Biochemist: This site mixes greasy side chains and exposed backbone with several arginines, so a binder has to cover nonpolar surface while satisfying the polar groups around it. The target is a DUF721 domain-containing protein from Lysobacter, possibly a single domain of it, and the binder is a nanobody.

Target sequence: MEEHVEWFHFTLCRDQSVGPIELRRIWMEASGTTNISVGRDHRAMLGKRAVVYSLRASPRLANLHAIEARLRFLLAQARLNSVLTVVTH

Starting nanobody: EVQLVESGGGVVQPGGSLRLSCAASGFTISDYDLYWYRQAAGIERELIASINTRGSTDYVDSVKGRFTISRDNSENTMYLQMNSLRAEDTGLYYCAADDGNRESSNLWDNPDYWGQGTLVTVSS

Folding the sequences together gives this model.
């Protein structure tokens, strides 16, 4: 019922992937809420197709700077070599 | 016509094992991410295991170490080996598939194709 918006997305190096269960766990831990969703799609980025992981939550999500820091830490802790983009609204 | 058909469900004692199969027809599974969901009575369907096109697997903590998802692209079939079964594993088990190459793919919470489910009952 509540709409989710994308707050972050990221790509991984070509030999890495992450599954939906682990991604959801990471995003819940970073955001501090269970009211989240995750996605994976193929996007055209810089003229190339890339697998992009999408991290979504309530449009009222707060403390984005702290969440970003935790997210970067958790991705690194999981050994996921990511290029993370913060989505502005 | 695209179909996913689960089989291998049944009644088993706690500590027992079952192997579920999910046979696909109308498409080849090699380009698909594959999933097992389970649904206990009165609870929303829960994703419990996934396997991507490269064979990488992902499990919820409650089944990790006990369940093994696998795929056999030559037989166009996915499997779930369930060991050390517990009463809380009782439920309908669904296989699902999602085309990993779709440009504007859906979120992971709504796969493209679903089976009709196979019942697993773990009775004391």
């Amino acid at each position: 019922m509540e709409e989710h918006v994308e707050w972050f997305h990221f790509t991984l190096c070509r030999d890495q992937s992450v599954g939906p269960i682990e991604l959801r766990r990471i995003w819940m831990e970073a955001s501090g809420t269970t009211n989240i969703s995750v996605g994976r799609d193929h996007r055209a980025m810089l003229g190339k197709r890339a697998v992009v992981y999408s991290l979504r939550a309530s449009p009222r999500l707060a403390n984005l700077h702290a969440i970003e820091a935790r997210l970067r830490f958790l991705l690194a802790q999981a050994r996921l070599n990511s290029v993370l983009t913060v989505v502005t609204h | 016509e695209v179909q996913l058909v689960e089989s291998g469900g049944g009644v088993v004692q706690p500590g027992g094992s079952l192997r579920l199969s999910c046979a696909a027809s109308g498409f080849t599974i090699s380009d698909y991410d594959l999933y097992w969901y389970r649904q206990a009575a009165g609870i929303e369907r829960e994703l419990i295991a996934s396997i991507n096109t490269r064979g990488s697997t992902d499990y919820v903590d409650s089944v990790k170490g006990r369940f093994t998802i696998s795929r056999d692209n030559s037989e166009n079939t996915m499997y779930l080996q369930m060991n050390s079964l517990r009463a809380e594993d009782t439920g309908l088990y669904y296989c699902a598939a999602d085309d990993g190459n779709r440009e504007s793919s859906n979120l992971w919470d709504n796969p493209d194709y679903w089976g009709q489910g196979t019942l697993v009952t773990v009775s004391s």

Structural biologist: Every structure and binding outcome here comes from a computed prediction, with nothing measured. Numbering runs sequentially along each chain, with no antibody scheme. Mutated residues always belong to the nanobody, and their contact partners to the target.

Biochemist: The first design carries p.Tyr35Phe in CDR1 and p.Gly100Lys in CDR3. Tyr35 grazes target Pro20, and Gly100 grazes Arg40 and His42. How does it fare?

Structural biologist: It is a poorer predicted binder than the start, which remains the current lead. Both new residues keep those faint contacts, while binder Asp58 loses its packing against Gly19. Lysine may be unwelcome beside the positive Arg40, but neither mutation is isolated.

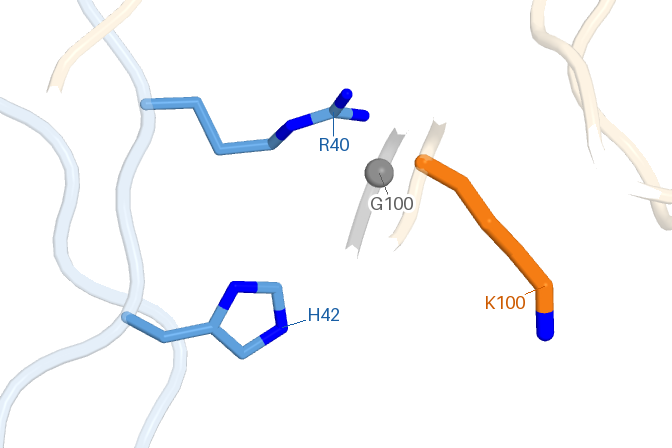
The p.Gly100Lys site, with the old residue in gray, the new one in orange, and target Arg40 and His42 in blue. Throughout, dashed lines are the polar contacts of just the one model drawn; the description keeps to bonds found in a majority of the models.

Biochemist: What about p.Gly100Asp, p.Asn101Gln and p.Glu103Tyr, all in CDR3? Like Gly100, Asn101 brushes His42, while Glu103 forms a salt bridge with Arg49.

Structural biologist: That design is inferior by the score. Asp100 and Gln101 make only marginal contacts, and Tyr103 just reaches His42. The salt bridge goes with nothing substantial in return, which may explain the decline.

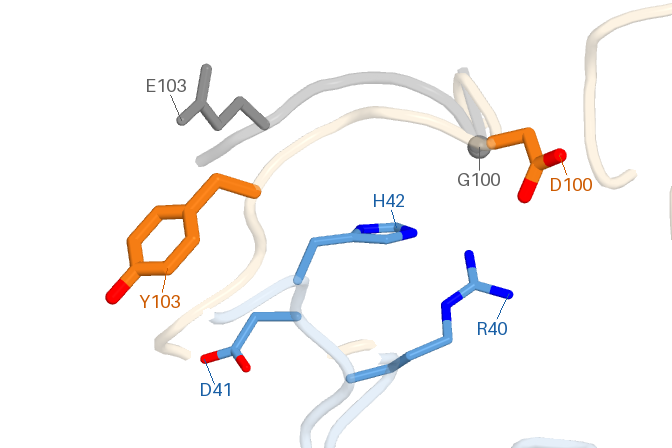
Mutations p.Glu103Tyr and p.Gly100Asp near target Arg40, Asp41 and His42, with the old binder overlaid on the new pose.

Biochemist: Take p.Ser50Met in CDR2 with p.Trp108Gln in CDR3. Ser50 rests against Pro20, and Trp108 covers Gly19, Pro20, Leu23, Val38, Arg40 and Tyr53.

Structural biologist: This is a far poorer predicted binder, with no reliable placement on the target. Glutamine probably cannot replace a broad ring on that largely nonpolar patch, though methionine could also crowd Pro20.

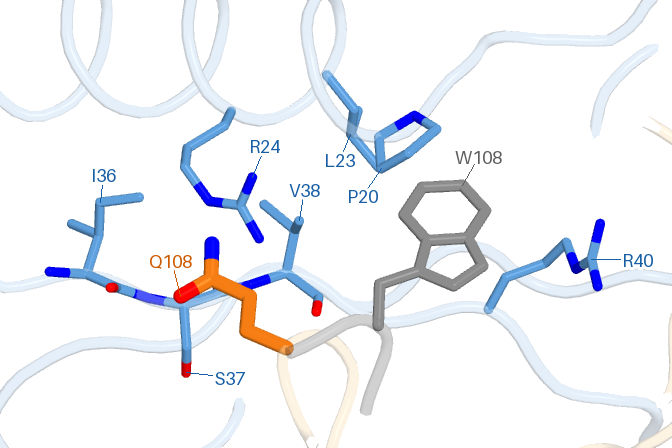
Mutation p.Trp108Gln overlaid on the earlier pose, near target Pro20, Leu23, Val38 and Arg40.

Biochemist: And p.Gly100Trp, p.Arg102Ser and p.Trp108Phe? Gly100 and Arg102 both skim His42, while Trp108 covers that patch.

Structural biologist: It is comparable by the score, so the current lead stays. Phe108 covers much the same patch, suggesting that a smaller aromatic ring can serve. Trp100 lies against Arg40 and Val51 and makes a backbone hydrogen bond to His42, and binder Tyr35 settles onto Pro20, all without a net gain.

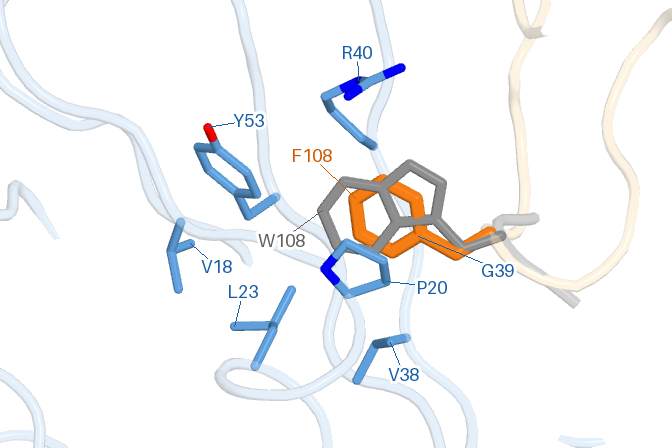
Mutation p.Trp108Phe among target Pro20, Leu23, Val38, Arg40 and Tyr53.

Biochemist: Next come p.Asp33Phe, p.Ser56Gly and p.Ser105Thr, one per CDR. Asp33 forms a salt bridge with Arg40. Ser56 lightly touches Ser17, as Ser105 does Arg40 and Asp41.

Structural biologist: The result is far inferior by the score, and no dependable complex emerges. Removing the charge partner of Arg40 is the likeliest cause, since the serines make so little contact.

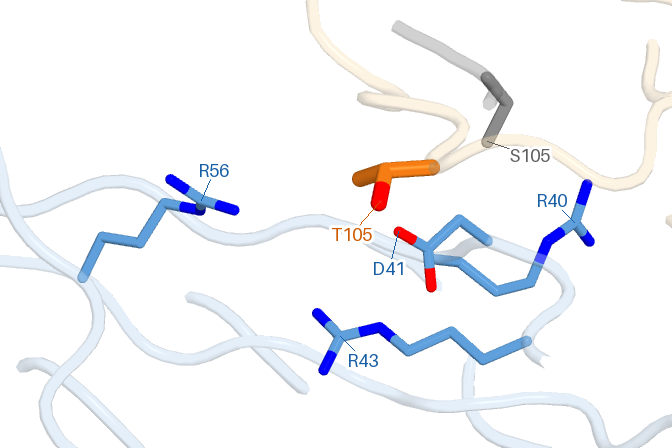
Mutation p.Ser105Thr overlaid on the earlier pose, near target Arg40 and Asp41.

Biochemist: Consider p.Arg54Trp, p.Asp58Met and p.Asp109Gln. Arg54 grazes Arg14, and Asp109 grazes Arg24. Asp58, in CDR2, sits against Gly19 and Ile21 and hydrogen-bonds to the backbone of Ile21 and Glu22.

Structural biologist: It is a much poorer predicted binder, with an uncertain pose. Target Ile21 and Glu22 lie at the start of a helix, where backbone NH groups lack helical partners. A carboxylate can cap them and methionine cannot, which plausibly contributes.

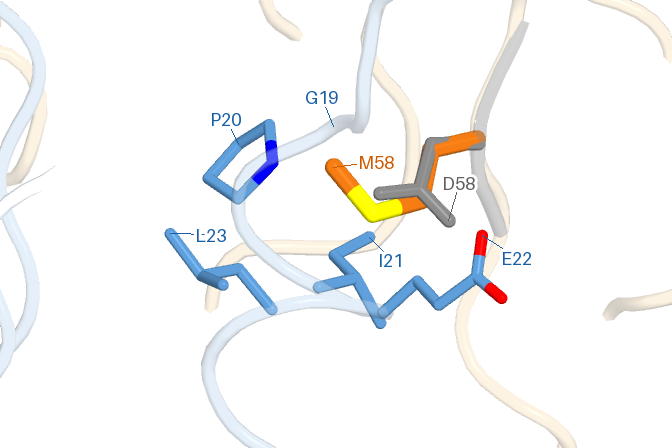
Mutation p.Asp58Met overlaid on the earlier pose, beside target Gly19 through Leu23.

Biochemist: What of p.Asp58Val, p.Gly100His and p.Asn101Ser? These alter the same helix contact and the light CDR3 contacts around His42.

Structural biologist: By the score it is far inferior, and its position is unresolved. Valine is close to aspartate in size, but its side chain accepts no hydrogen bonds, so the lost cap is again a suspect.

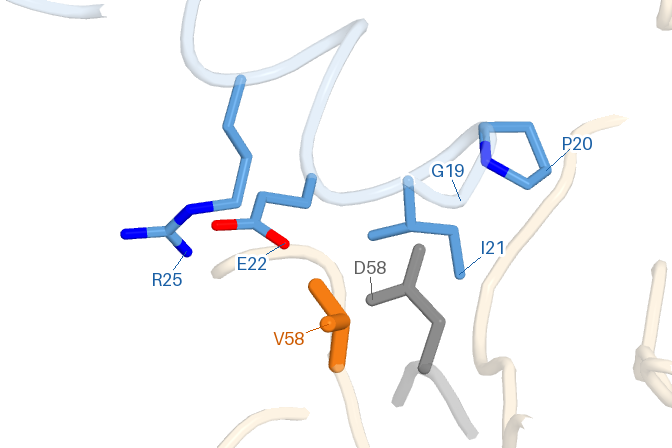
Mutation p.Asp58Val beside target Gly19, Ile21 and Glu22.

Biochemist: How about p.Glu103Asp with p.Ser104His? Glu103 pairs with Arg49, and Ser104 has no consistent partner.

Structural biologist: This is a better predicted binder and becomes the current lead, with both mutations carried forward. Asp103 gives up the salt bridge, lies against Asp41 and hydrogen-bonds to His42, including its backbone. His104 pairs backbone to backbone with Arg40. The loop seems to gain by aligning along this target strand.

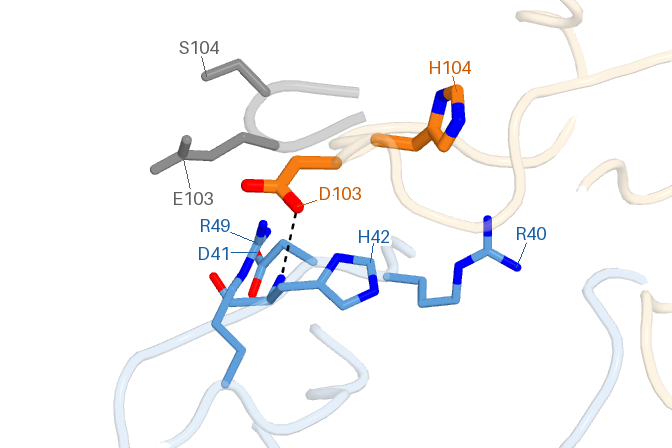
Mutations p.Glu103Asp and p.Ser104His near target Arg40, Asp41, His42 and Arg49, with the old binder overlaid on the new pose.

Biochemist: On that background, what do p.Asp58Leu and p.Trp108Tyr do? Asp58 still caps the helix, close to the like-charged Glu22, while Trp108 now rests only on Pro20.

Structural biologist: They give a far poorer predicted binder that cannot be placed with confidence. Leucine would relieve any repulsion from Glu22 but forfeit the hydrogen bonds, probably a bad trade. The tyrosine's share is unknown.

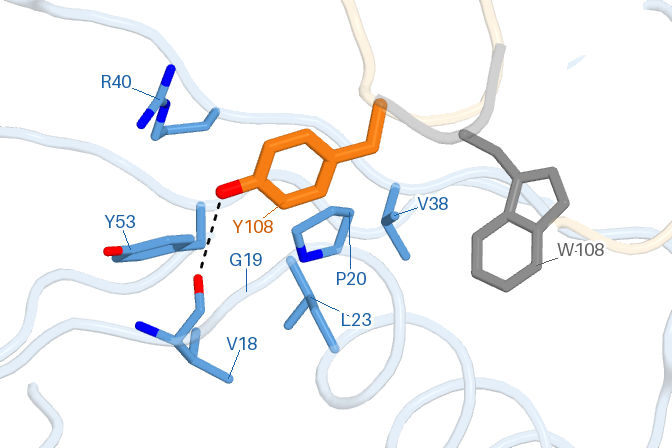
Mutation p.Trp108Tyr near target Pro20, Leu23, Val38 and Tyr53.

Biochemist: And p.Arg54Phe with p.Asn101Ile? Arg54 skims Arg14 and Asp15, and Asn101 now makes a backbone hydrogen bond to His42.

Structural biologist: The pair is far inferior by the score, with no trustworthy pose. The contacts do not readily explain this, since isoleucine could in principle keep a backbone bond.

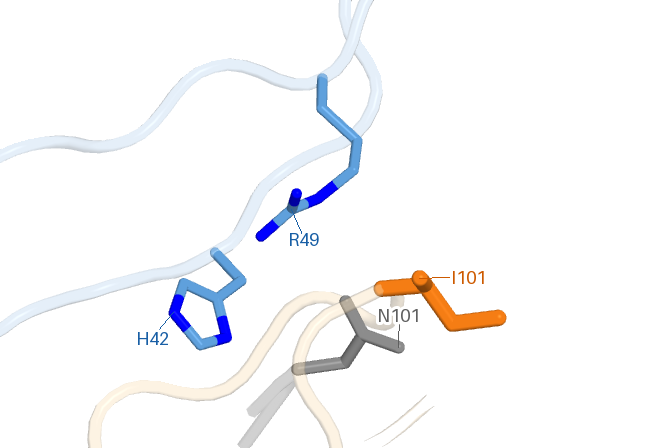
Mutation p.Asn101Ile near target His42 and Arg49.

Biochemist: Then there are p.Asp58Ile, p.Tyr59Gln and p.Asn101Thr. Asp58 holds the helix end, neighbouring Tyr59 brushes Ile21 and Arg25, and Asn101 bonds to His42.

Structural biologist: That makes a much poorer predicted binder, without a settled arrangement. It fits a need for hydrogen-bond acceptors at position 58, although the other mutations may contribute.

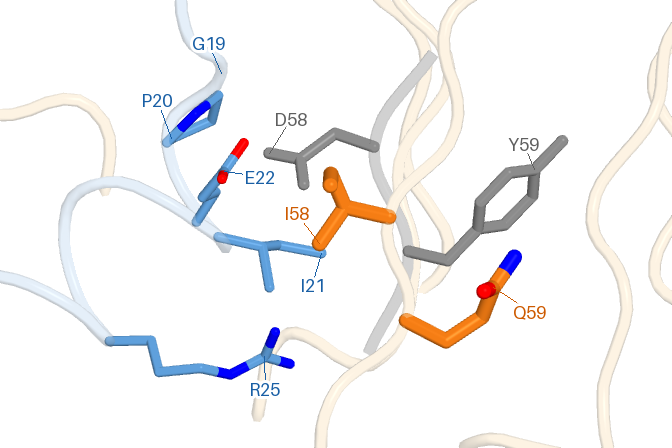
Mutations p.Asp58Ile and p.Tyr59Gln beside target Ile21, Glu22 and Arg25.

Biochemist: What happens with p.Asp103Glu, p.Leu107Phe and p.Trp108Gly? Asp103 engages Asp41 and His42, Leu107 leans on Arg40, and Trp108 on Pro20.

Structural biologist: This design is far superior by the score, and all three mutations pass into the current lead. Phe107 nestles among Val18, Gly19, Pro20, Leu23, Val38, Gly39, Arg40 and Tyr53, and its backbone bonds to Arg24. Gly108 only grazes Pro20 and Arg24. Glu103 regains the Arg49 salt bridge and pairs with the His42 backbone. Binder Arg102 adds a backbone bond to His42, and Ser105 takes over the Arg40 backbone pairing from His104.

My inference is that removing the tryptophan lets phenylalanine occupy the nonpolar patch while the loop stays paired with the strand. No single mutation can take the credit.

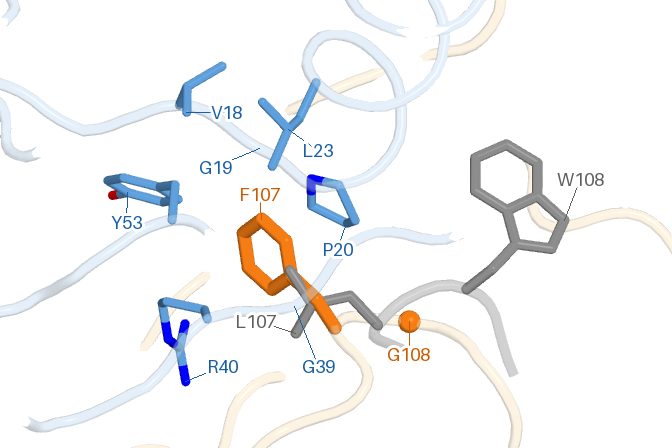
Mutations p.Leu107Phe and p.Trp108Gly among target Val18, Pro20, Leu23, Arg40 and Tyr53.

Biochemist: Now take p.Arg102Gln and p.Glu103Arg. Both old residues bond to His42 through their backbones, and Glu103 also pairs with Arg49.

Structural biologist: It is an equivalent predicted binder, so the current lead stands. Both backbone bonds survive, while the salt bridge goes, as does a bond from binder Tyr59 to Arg25. Tolerance of a charge reversal suggests that the main chain matters more here than the side chains.

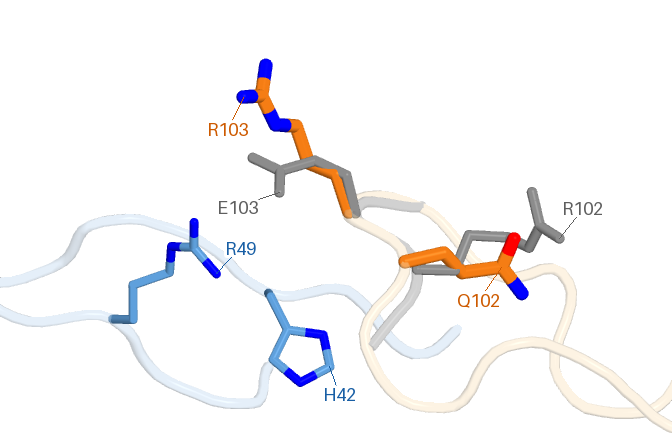
Mutations p.Glu103Arg and p.Arg102Gln near target His42 and Arg49.

Biochemist: What about p.Tyr59Phe, p.Asn101Thr and p.Phe107Thr? The Tyr59 backbone bonds to Arg25, Asn101 now just brushes His42, and Phe107 fills the nonpolar patch.

Structural biologist: The design is far inferior by the score. Thr107 keeps the Arg24 bond but packs only against Gly39 and Arg40. Phe59 merely grazes Ile21, and Thr101 has no stable partner. Binder Asp61 loses its salt bridge with Arg25, and Gly100 its backbone bond to Arg40. Uncovering the patch is probably a major cost.

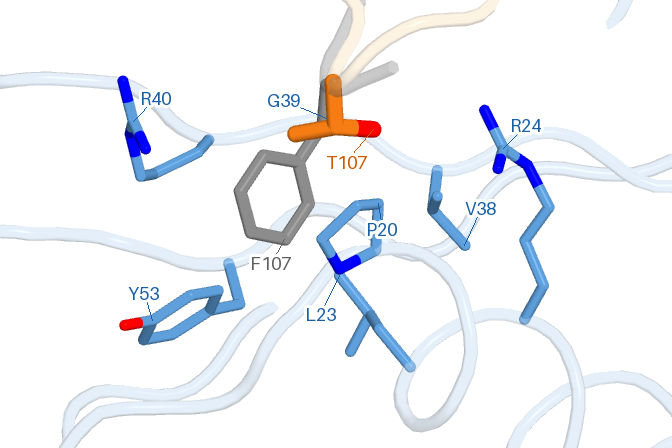
Mutation p.Phe107Thr among target Pro20, Leu23, Gly39, Arg40 and Tyr53.

Biochemist: And p.Asn52Trp, p.Gly100Lys and p.Gly108Asp? Asn52, in CDR2, skims Ser17, Gly100 bonds to Arg40, and Gly108 lightly touches Pro20 and Arg24.

Structural biologist: It is a far poorer predicted binder, despite new contacts. Trp52 bonds to Ser17 and covers Val18 and Gly19. Asp108 forms a salt bridge with Arg24, lies against Ser37 and Val38, and bonds to the Val38 backbone. However, the backbone bonds from binder positions 100 and 59 disappear. Lysine near Arg40, or the cost of stripping water from aspartate, might outweigh the gains.

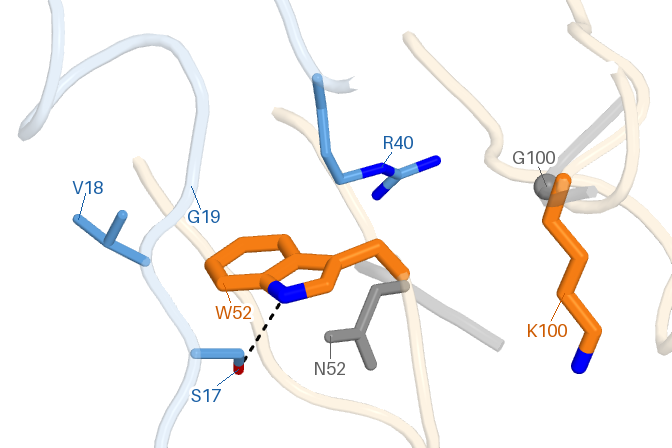
Mutations p.Asn52Trp and p.Gly100Lys near target Ser17, Val18, Gly19 and Arg40.

Biochemist: How do p.Asp58Tyr and p.Asp109Leu fare? Asp58 caps the helix, and Asp109 just reaches Arg24.

Structural biologist: They leave the design far inferior by the score, with no credible docking. Tyrosine can hydrogen-bond, but is probably too long to take aspartate's place at the helix end.

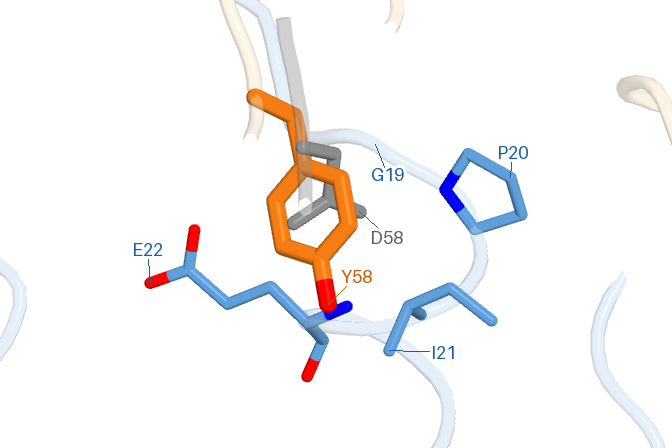
Mutation p.Asp58Tyr beside target Gly19 through Glu22.

Biochemist: Consider p.Ser50Val, p.Arg54Ser and p.Phe107Gln. Ser50 rests on Pro20, Arg54 now has no steady partner, and Phe107 sits in the patch.

Structural biologist: This is a much poorer predicted binder. Val50 meets Pro20 and Ile21, but binder Leu47 loses Pro20 and Tyr59 its Arg25 bond. Gln107 keeps the Arg24 bond and part of the patch, letting go of Val18, Gly19, Leu23 and Tyr53. A polar amide seems a weak substitute for the ring.

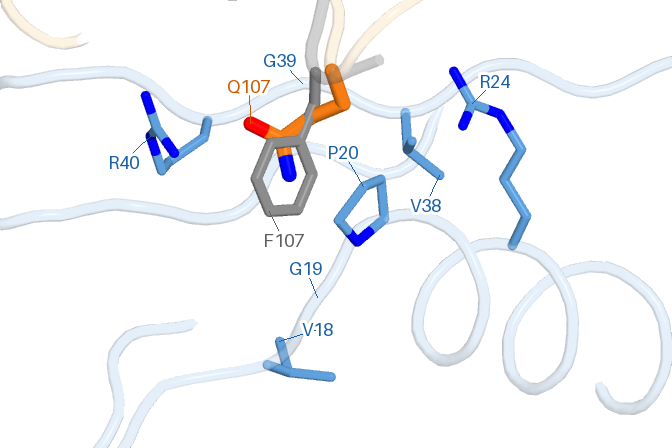
Mutation p.Phe107Gln among target Pro20, Arg24, Val38, Gly39 and Arg40.

Biochemist: What about p.Gly100Pro with p.Phe107Trp? Gly100 bonds to Arg40 through its backbone, and Phe107 packs between the target's helix and strand.

Structural biologist: By the score it is far inferior. Trp107 covers nearly the same patch and pairs with the Val38 backbone, but Pro100 loses the Arg40 bond. Binder Arg102 and Glu103 lose their backbone bonds to His42, and Glu103 ends up near the like-charged Asp41. Either proline's rigidity and missing NH or the larger ring could be shifting the loop.

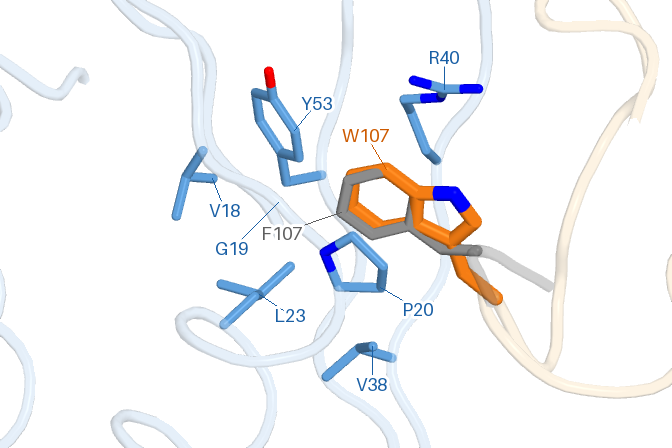
Mutation p.Phe107Trp among target Pro20, Leu23, Val38, Arg40 and Tyr53.

Biochemist: Which design comes out best overall?

Structural biologist: The current lead, a far better predicted binder than the start, with a confidently modelled interface. It carries p.Ser104His, p.Leu107Phe and p.Trp108Gly, with position 103 back to glutamate.

Final nanobody: EVQLVESGGGVVQPGGSLRLSCAASGFTISDYDLYWYRQAAGIERELIASINTRGSTDYVDSVKGRFTISRDNSENTMYLQMNSLRAEDTGLYYCAADDGNREHSNFGDNPDYWGQGTLVTVSS

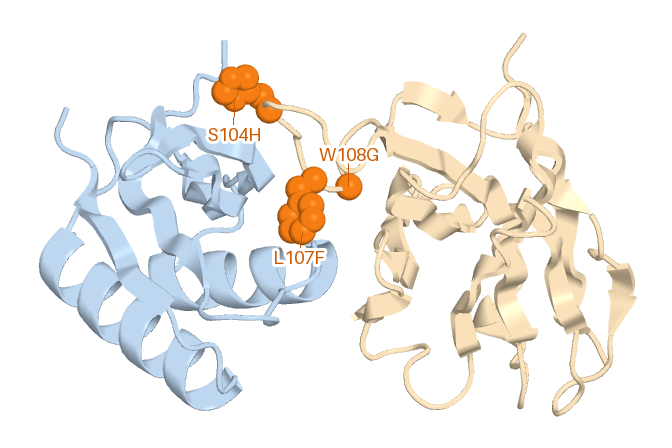
The whole final complex, with the target pale blue, the binder pale orange, and side chains that differ from the start as orange spheres.

Biochemist: So what does this target want from a binder?

Structural biologist: The predictions favor an aromatic ring on the patch around target Pro20, Leu23, Val38 and Tyr53, best supplied here by binder Phe107 with glycine beside it. They also favor a short carboxylate, binder Asp58, capping the helix at Ile21 and Glu22. Nearby, binder Leu47, Ser50 and Val60 cover Pro20 and Ile21, while Asp33 and Asp61 offer negative charges to Arg40 and Arg25. CDR3 does best with its backbone bonded along target Arg40 to His42, where the side chains at binder positions 102 and 103 appear adaptable.

The predictions disfavor designs with nonpolar or aromatic residues at binder position 58, threonine, glutamine or tryptophan at 107, and lysine or proline at 100. Those mutations always come with others, so each rule is an inference. Extra contacts elsewhere do not appear to repay disturbing the ring, the helix cap or the backbone pairing.